# Side-chain changes in a nanobody designed against FliK

Target, bacterial flagellar hook-length control protein FliK: MALRLSTGLRNMLLGTSSFKTIMQNGVIRIFPGVQPASADDGEGASPLLEITVSSGAFTPGTPTNGLNFAAPSAGACAKASGEVWSGAATTSGTAGWFRFYANDRTAGADTSHARFDGSVSTSGAQLNMSSTAITAGATTTIDSFVVTMPAS

Starting nanobody: EVQLVESGGGLVQPGGSLRLSCAASGRLFDILSVGWYRQAPGKGRELVAGIVIVLGSTGYADSVKGRFTISRDNAKNTLYLQMNSLRPEDTAVYYCAFEFYNRGSPDDDYGQYWGQGTLVTVSS

Structure prediction before any mutation:
Amino acid sequence: MALRLSTGLRNMLLGTSSFKTIMQNGVIRIFPGVQPASADDGEGASPLLEITVSSGAFTPGTPTNGLNFAAPSAGACAKASGEVWSGAATTSGTAGWFRFYANDRTAGADTSHARFDGSVSTSGAQLNMSSTAITAGATTTIDSFVVTMPAS
Amino acid sequence: EVQLVESGGGLVQPGGSLRLSCAASGRLFDILSVGWYRQAPGKGRELVAGIVIVLGSTGYADSVKGRFTISRDNAKNTLYLQMNSLRPEDTAVYYCAFEFYNRGSPDDDYGQYWGQGTLVTVSS
């Protein structure tokens, strides 16, 4: 299990609400370089792109174009099947890691807000893409995304 | 069934203030976010301000930041929009909306409840 949950997300899961509700209308940022040591760390680099529903503009505090999960099954939540998760890159580079933010999209070093991150690759990563080469102006689409709660 | 009723609209001079209210009644299970939208004549409906309930976070359209404040009274199930320093371009019908999970759909898709709107006119 290489997904890393922020302290804020872990505390909210233990004391506030469900994963699906906490992460509602969220957003993904894709970054170059090396994943930070913790999901509590700041981003450290500028993102290559931001993933929203149908590459739409994302506004924290509102549902507009935010990403949602489908109903859980077998201990897992998958990307809502009716949503297209995509974004146009503003910067070229090689995707190395991603962070999934709750709707408030808190980017700096932080221990109170919900987010989680993982690696990006073409296979075997927490987010697998057909290519990690990102070209400015090009659209990236995430076809599948699953978060699983381990049974043990 | 949820019913939303907006109030507090009216005619106001540029630089003036108004406070809009949105009273919610009915069964409010699974409400995820609440917000204000507006539609000017001949234009599409646009976001003004919102609150994500579980996070307690707020968001504003750039055109209203610093002038408008969204708030919620949980005890009264009422959403407010305090509008200060009003401009002629703020003239629109203002709607409140509540987002909820549509439980029972295959993907738990979300839906929205909308009010009927309240007119704000900013004119000298």

All structures and binding effects described here were computed, and none was measured. Residues were numbered sequentially along each chain, without an antibody scheme.

The site combined a helix and several loops of FliK. Among the binder's complementarity-determining regions (CDRs), CDR1 touched target Gln24. CDR2 covered target Met12, Thr21 and Ile22, met the loop around Asn103, and formed a backbone hydrogen bond with Gly61. CDR3 reached target Lys20, Asn25, Asn68, Ala71 and Ser81, while the binder's framework Leu47 rested on target Thr59 and Thr62. Each variant was made from, and compared with, the best design so far, called the working design.

1. L32I/S57R/D107L gave a poorer predicted binder than the start, and no reliable complex was modelled. Binder Leu32 had rested on target Gln24, Ser57 had grazed target Gly61, Asn103 and Asp104, and Asp107 had hydrogen-bonded to target Ser81. A leucine side chain could not supply that bond, and arginine may have crowded the interface edge, but these effects were not separated.

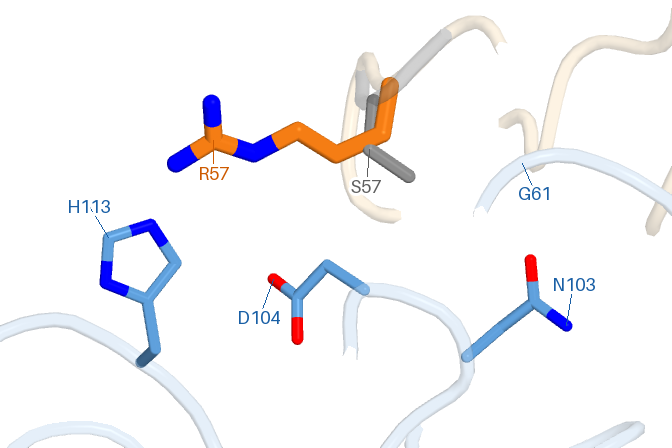
S57R near target Gly61, Asn103, Asp104 and His113, with the old side chain gray, the new one orange and target residues blue. Here and below, any dashes link polar atoms that lie close in one sampled model; some don't hold up in repeat predictions, and the text doesn't count them.

2. With V52H/V54N/Y101W, computed binding went down. Binder Val52 had sat among target Gln24, Gly61 and Asn103, Val54 against target Thr21 and Ile22, and Tyr101 along target Lys20. The variant's placement was uncertain, so its contacts were unknown. Replacing two compact, nonpolar side chains with polar ones plausibly harmed CDR2 packing, although the larger tryptophan could also have contributed.

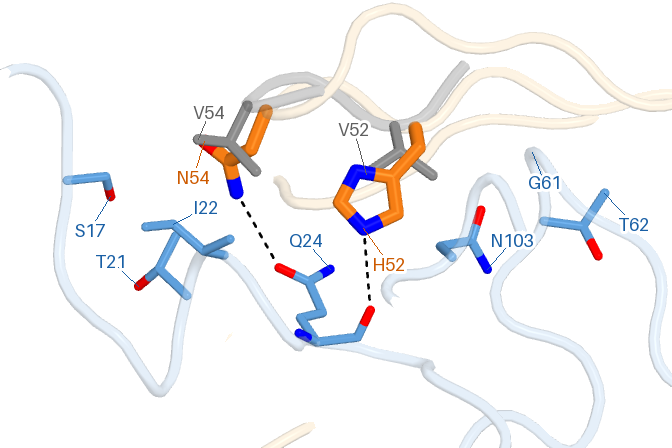
V52H and V54N with target Thr21, Ile22, Gln24, Gly61 and Asn103.

3. The predicted effect of S33K/I51P was negative, and no dependable pose emerged. Binder Ser33 had only brushed target Gln24 and Pro63, whereas Ile51 had shared a backbone hydrogen bond with target Gly61. Proline, which lacks an amide hydrogen and restricts the backbone, may have disrupted that pairing. The long lysine may also have lacked room.

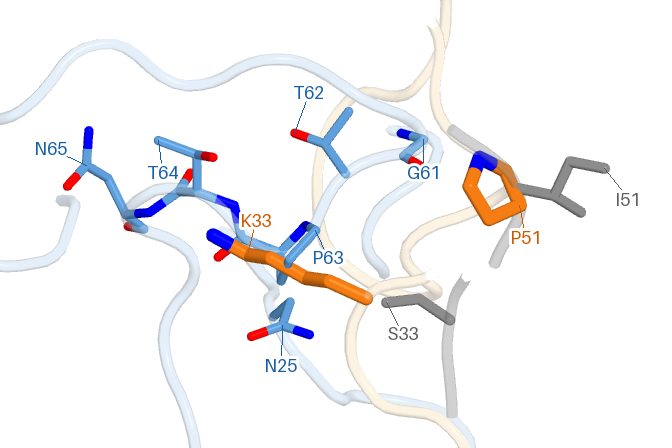
S33K and I51P, laid onto the earlier design's pose, near target Asn25 and Gly61 to Asn65.

4. L32I/S33K/E99I was inferior by the score, leaving the start as the working design. The variant could not be placed with confidence. Binder Glu99 had hydrogen-bonded to target Asn25, which an isoleucine side chain could not do. The CDR1 changes altered shape and charge beside target Gln24, and both had appeared in earlier unfavorable variants, so the cause remained open.

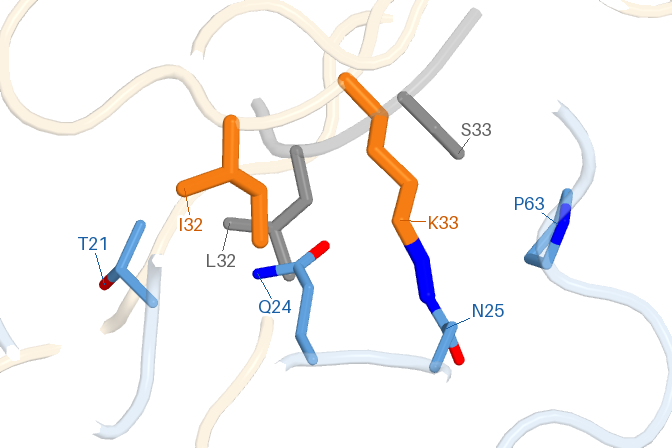
S33K and L32I beside target Thr21, Gln24, Asn25 and Pro63.

5. V54L/E99Q/G111V produced a better predicted binder and became the working design. Binder Leu54 kept valine's contacts with target Thr21 and Ile22 and extended to Ser17 and Met12, the latter no longer touched by binder Leu55. Gln99 preserved the hydrogen bond to target Asn25, and position 111 had no steady contact before or after. Binder Val52 gained a backbone bond with target Gly61 and packing against Thr62, while binder Asp109 formed a salt bridge with target Lys20. Fuller nonpolar coverage of the helical surface was a plausible contributor, though no change was tested alone.

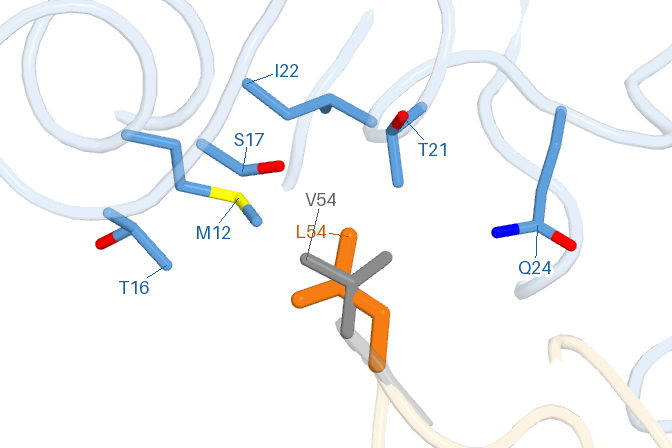
V54L among target Met12, Thr16, Ser17, Thr21, Ile22 and Gln24.

6. Computed binding went up sharply with N102D/G104D/Q112E, and all three changes were carried forward. None of these CDR3 positions contacted FliK steadily, before or after. The new interaction was a hydrogen bond from binder Tyr101 to target Thr21, which hardly explained so large a gain. The added negative charge may have altered the loop's conformation or its attraction to the region around target Lys20.

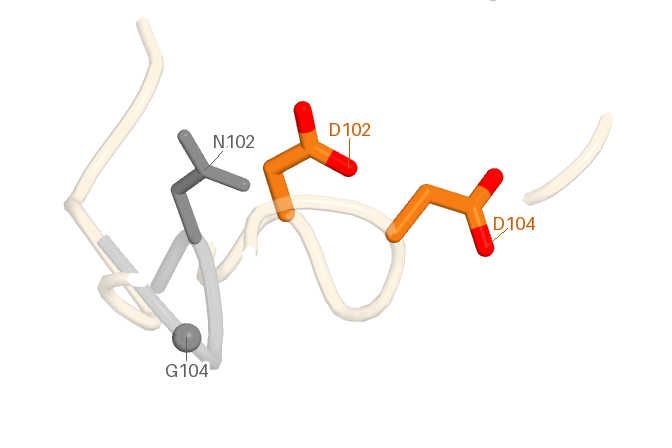
G104D and N102D, with the old binder laid onto the new pose and no target residue close enough to draw.

7. L32Q/Y110S was expected to be a much weaker binder. Binder Gln32 retained leucine's packing against target Gln24 and added a hydrogen bond, but Ser110 lost tyrosine's contact with target Asn68. Binder Ser57 and Gly59 gained contacts, while the bonds from binder Tyr37 to target Thr64 and from binder Gln99 to target Asn25 disappeared, as did Val52's packing against target Gln24. The new polar contacts apparently did not compensate for these losses.

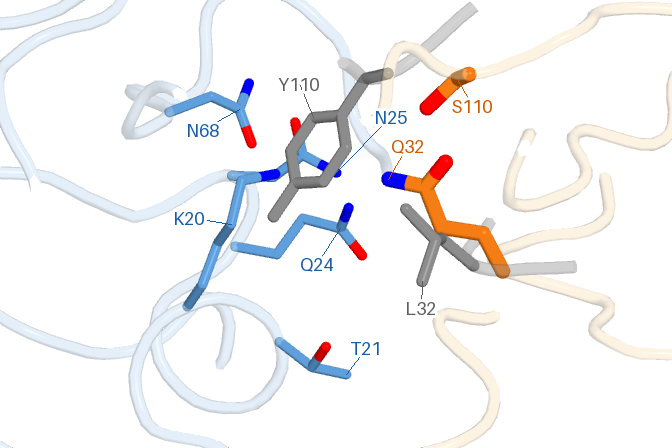
L32Q and Y110S with target Lys20, Thr21, Gln24, Asn25 and Asn68.

8. S33V/G50L/L55T had a strongly negative predicted effect and yielded no trustworthy complex. Binder Ser33 had lain against target Pro63, Gly50 had skimmed target Gly61 to Pro63, and Leu55 had covered target Ala102 and Asn103. Extra bulk at positions 33 and 50 may have obstructed the close approach to the target's Gly61 loop, while threonine offered less nonpolar surface at 55.

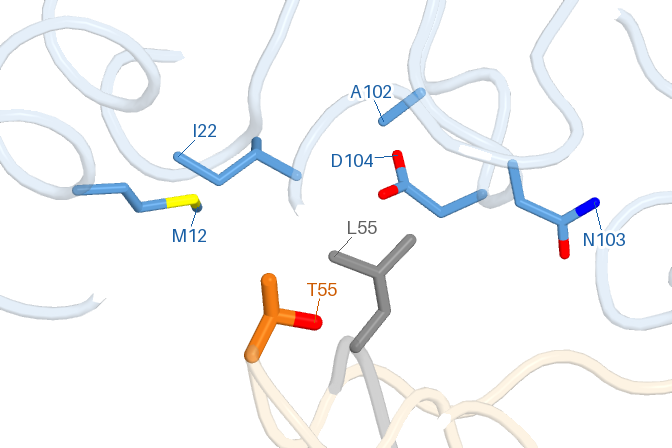
L55T near target Met12, Ile22, Ala102, Asn103 and Asp104.

9. By the score, S33I/D108I/D109Q was far inferior, and its binding geometry was unresolved. Binder Asp108 had made a backbone hydrogen bond to target Lys20, which Asp109 only grazed in the working design. Removing two negative charges near that lysine may have been costly, as may placing a branched isoleucine where binder Ser33 met target Pro63.

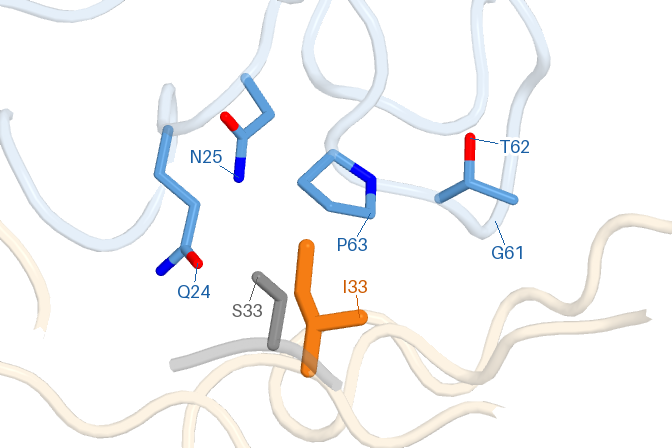
S33I beside target Gln24, Asn25, Gly61, Thr62 and Pro63.

10. I51S/V52Y/Y110D made a much poorer predicted binder, with no well-defined pose. Binder Ile51 and Val52 had both paired with the backbone of target Gly61, and Val52 had also fitted among target Gln24, Thr62 and Asn103. Tyrosine may have been too large there, consistent with the earlier histidine variant. Aspartate at 110 also removed the ring that had rested on target Asn68.

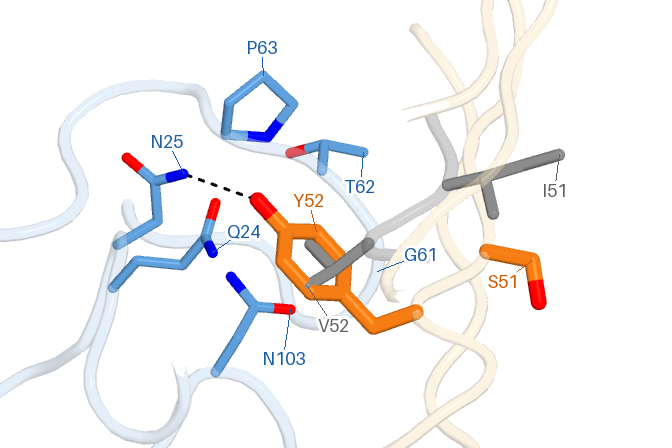
V52Y and I51S with target Gln24, Gly61, Thr62, Pro63 and Asn103.

11. For L32T/S33L/D107F, computed binding went down. Binder Phe107 packed against target Ala71 and Pro72, where aspartate had made little contact, and binder Gln99 and Asp108 gained hydrogen bonds. Leu33 still met target Pro63, but Thr32 largely lost leucine's contact with target Gln24. Binder Tyr37, Leu47 and Ile51 also lost interactions with target Thr64, Thr59 and Gly61, respectively. The hold on that loop seemed to matter more than the CDR3 gains.

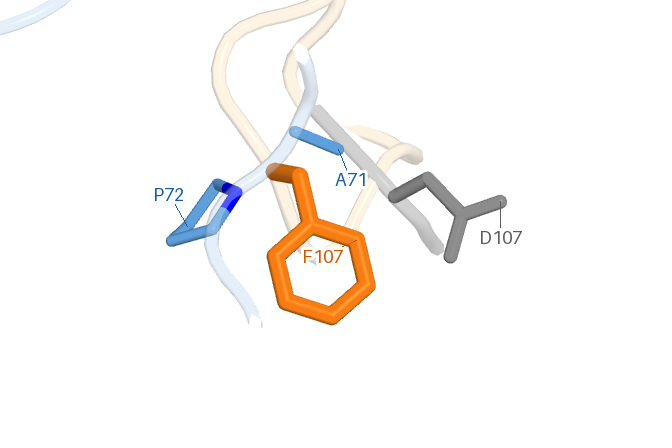
D107F at target Ala71 and Pro72, with the old binder laid onto the new pose.

12. The predicted effect of G59N/Y101D/D109E was large and negative, and the new contacts could not be assigned. Binder Tyr101 had packed along target Lys20 and bonded to Thr21, whereas aspartate offered a complementary charge but no ring. Binder Gly59 had lightly touched target Pro60 to Thr62, where a side chain may not have fitted. D109E lengthened a marginally engaged residue without altering its charge.

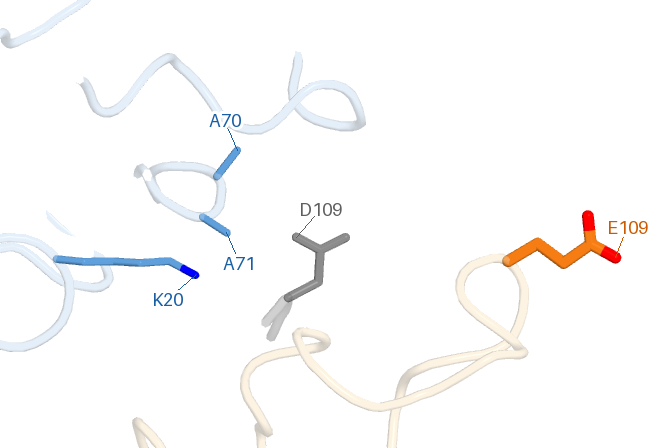
D109E, laid onto the earlier design's pose, near target Lys20, Ala70 and Ala71.

13. S33N/T58R/Y110K was expected to be a weaker binder. Binder Asn33 stayed on target Pro63 and added a hydrogen bond to Gln24, and binder Lys110 replaced aromatic packing with bonds to target Asn25 and Asn68. Position 58 remained peripheral. However, binder Tyr37 lost its bond to target Thr64, and binder Leu47 and Val52 lost packing against target Thr59 and Gln24, respectively. New hydrogen bonds again appeared insufficient to offset the loss of established contacts.

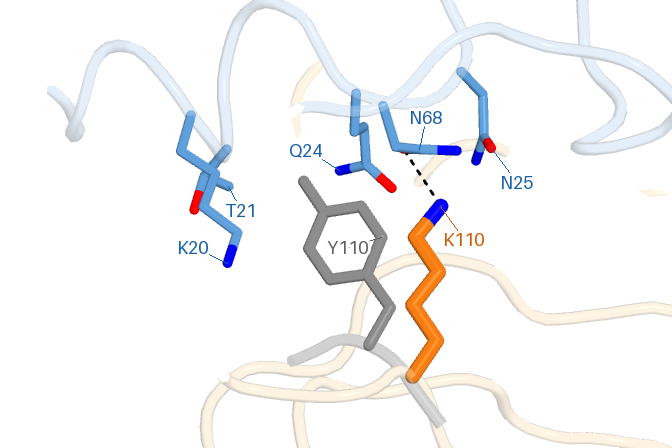
Y110K with target Lys20, Thr21, Gln24, Asn25 and Asn68.

14. With Q99D/Y101F, computed binding went down steeply, and no convincing complex was obtained. Aspartate at binder position 99 may have been too short to reach target Asn25, since both glutamate and glutamine had bonded to it. Phenylalanine kept the ring that had lain on target Lys20 but lacked the hydroxyl that probably bonded to target Thr21. Either change could have been responsible.

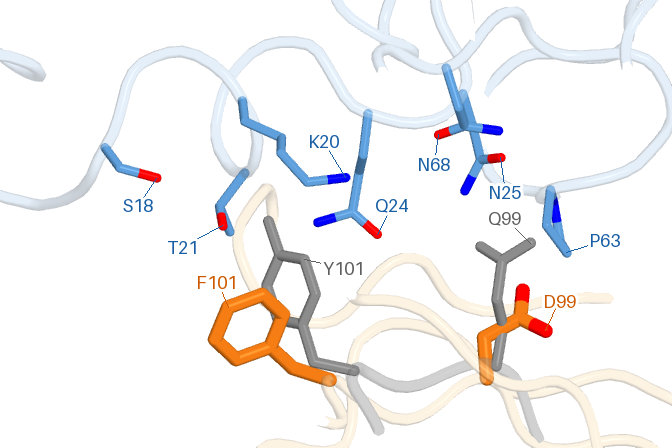
Y101F and Q99D near target Lys20, Thr21, Asn25 and Pro63.

15. L32D/L55F/Q99R was far inferior by the score and had no reliable placement. Aspartate put a charge where binder Leu32 had packed against target Gln24, and arginine was perhaps too long to reproduce Gln99's bond to target Asn25. Phenylalanine enlarged the side chain that had covered target Ala102 and Asn103, but its own effect could not be distinguished.

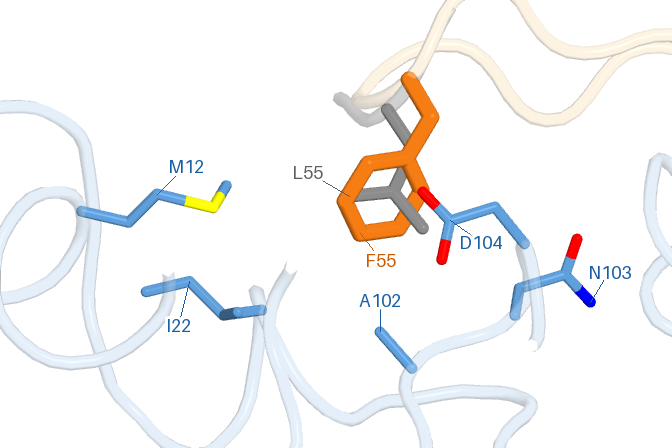
L55F beside target Met12, Ile22, Ala102, Asn103 and Asp104.

16. I51L/L55Y was superior by the score, and both changes were kept. Binder Leu51 maintained the backbone bond with target Gly61. Whereas Leu55 had rested on target Ala102 and Asn103, Tyr55 packed against target Met12 and hydrogen-bonded to the backbone of Ile22. A ring with a polar tip plausibly suited this mix of nonpolar surface and accessible backbone. Binder Val52 lost its packing against target Asn103, and Tyr101 its bond to target Thr21, suggesting that neither contact was essential.

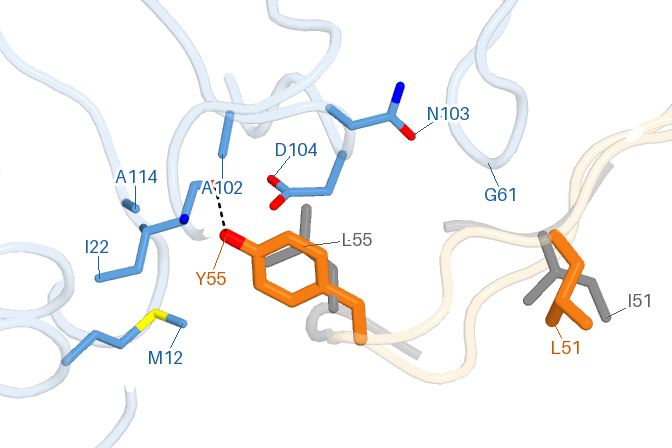
L55Y and I51L with target Met12, Ile22, Gly61, Ala102 and Asn103.

The best design overall was variant 16, carrying I51L/V54L/L55Y/E99Q/N102D/G104D/G111V/Q112E. It was a far better predicted binder than the start, with a confidently modelled interface.

Final nanobody: EVQLVESGGGLVQPGGSLRLSCAASGRLFDILSVGWYRQAPGKGRELVAGLVILYGSTGYADSVKGRFTISRDNAKNTLYLQMNSLRPEDTAVYYCAFQFYDRDSPDDDYVEYWGQGTLVTVSS

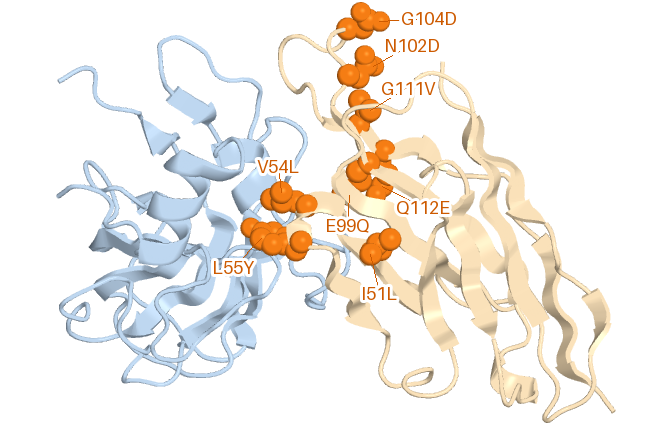
The whole final complex, with FliK pale blue, the nanobody pale orange and side chains that differ from the start as orange spheres.

The predictions favored a binder that held the target's Thr59 to Thr64 loop closely. In the final model, binder Leu51 and Gly59 paired with the backbone of target Gly61, supported by a small Ser33, a compact Val52 and framework Tyr37 and Leu47. Against the target's helical surface, they favored leucine at binder position 54 and tyrosine at 55, with leucine at 32 beside target Gln24.

In CDR3, the preferred side chains were glutamine at 99 to reach target Asn25, and tyrosines at 101 and 110 to lie against target Lys20 and Asn68. An acidic loop was also favored, including positions without direct contacts. Binder Asp107 bonded through its backbone to target Ala71, Asp108 engaged target Ser81 and Gly82, and Asp109 formed a salt bridge with target Lys20.

The predictions disfavored variants with added bulk at binder positions 33, 50, 52 or 59, proline or serine at 51, or replacement of Leu32, Tyr101 or Tyr110. They also disfavored hydrogen bonds gained at the expense of the existing loop contacts. Because every variant combined several changes, each single-position preference remained an inference.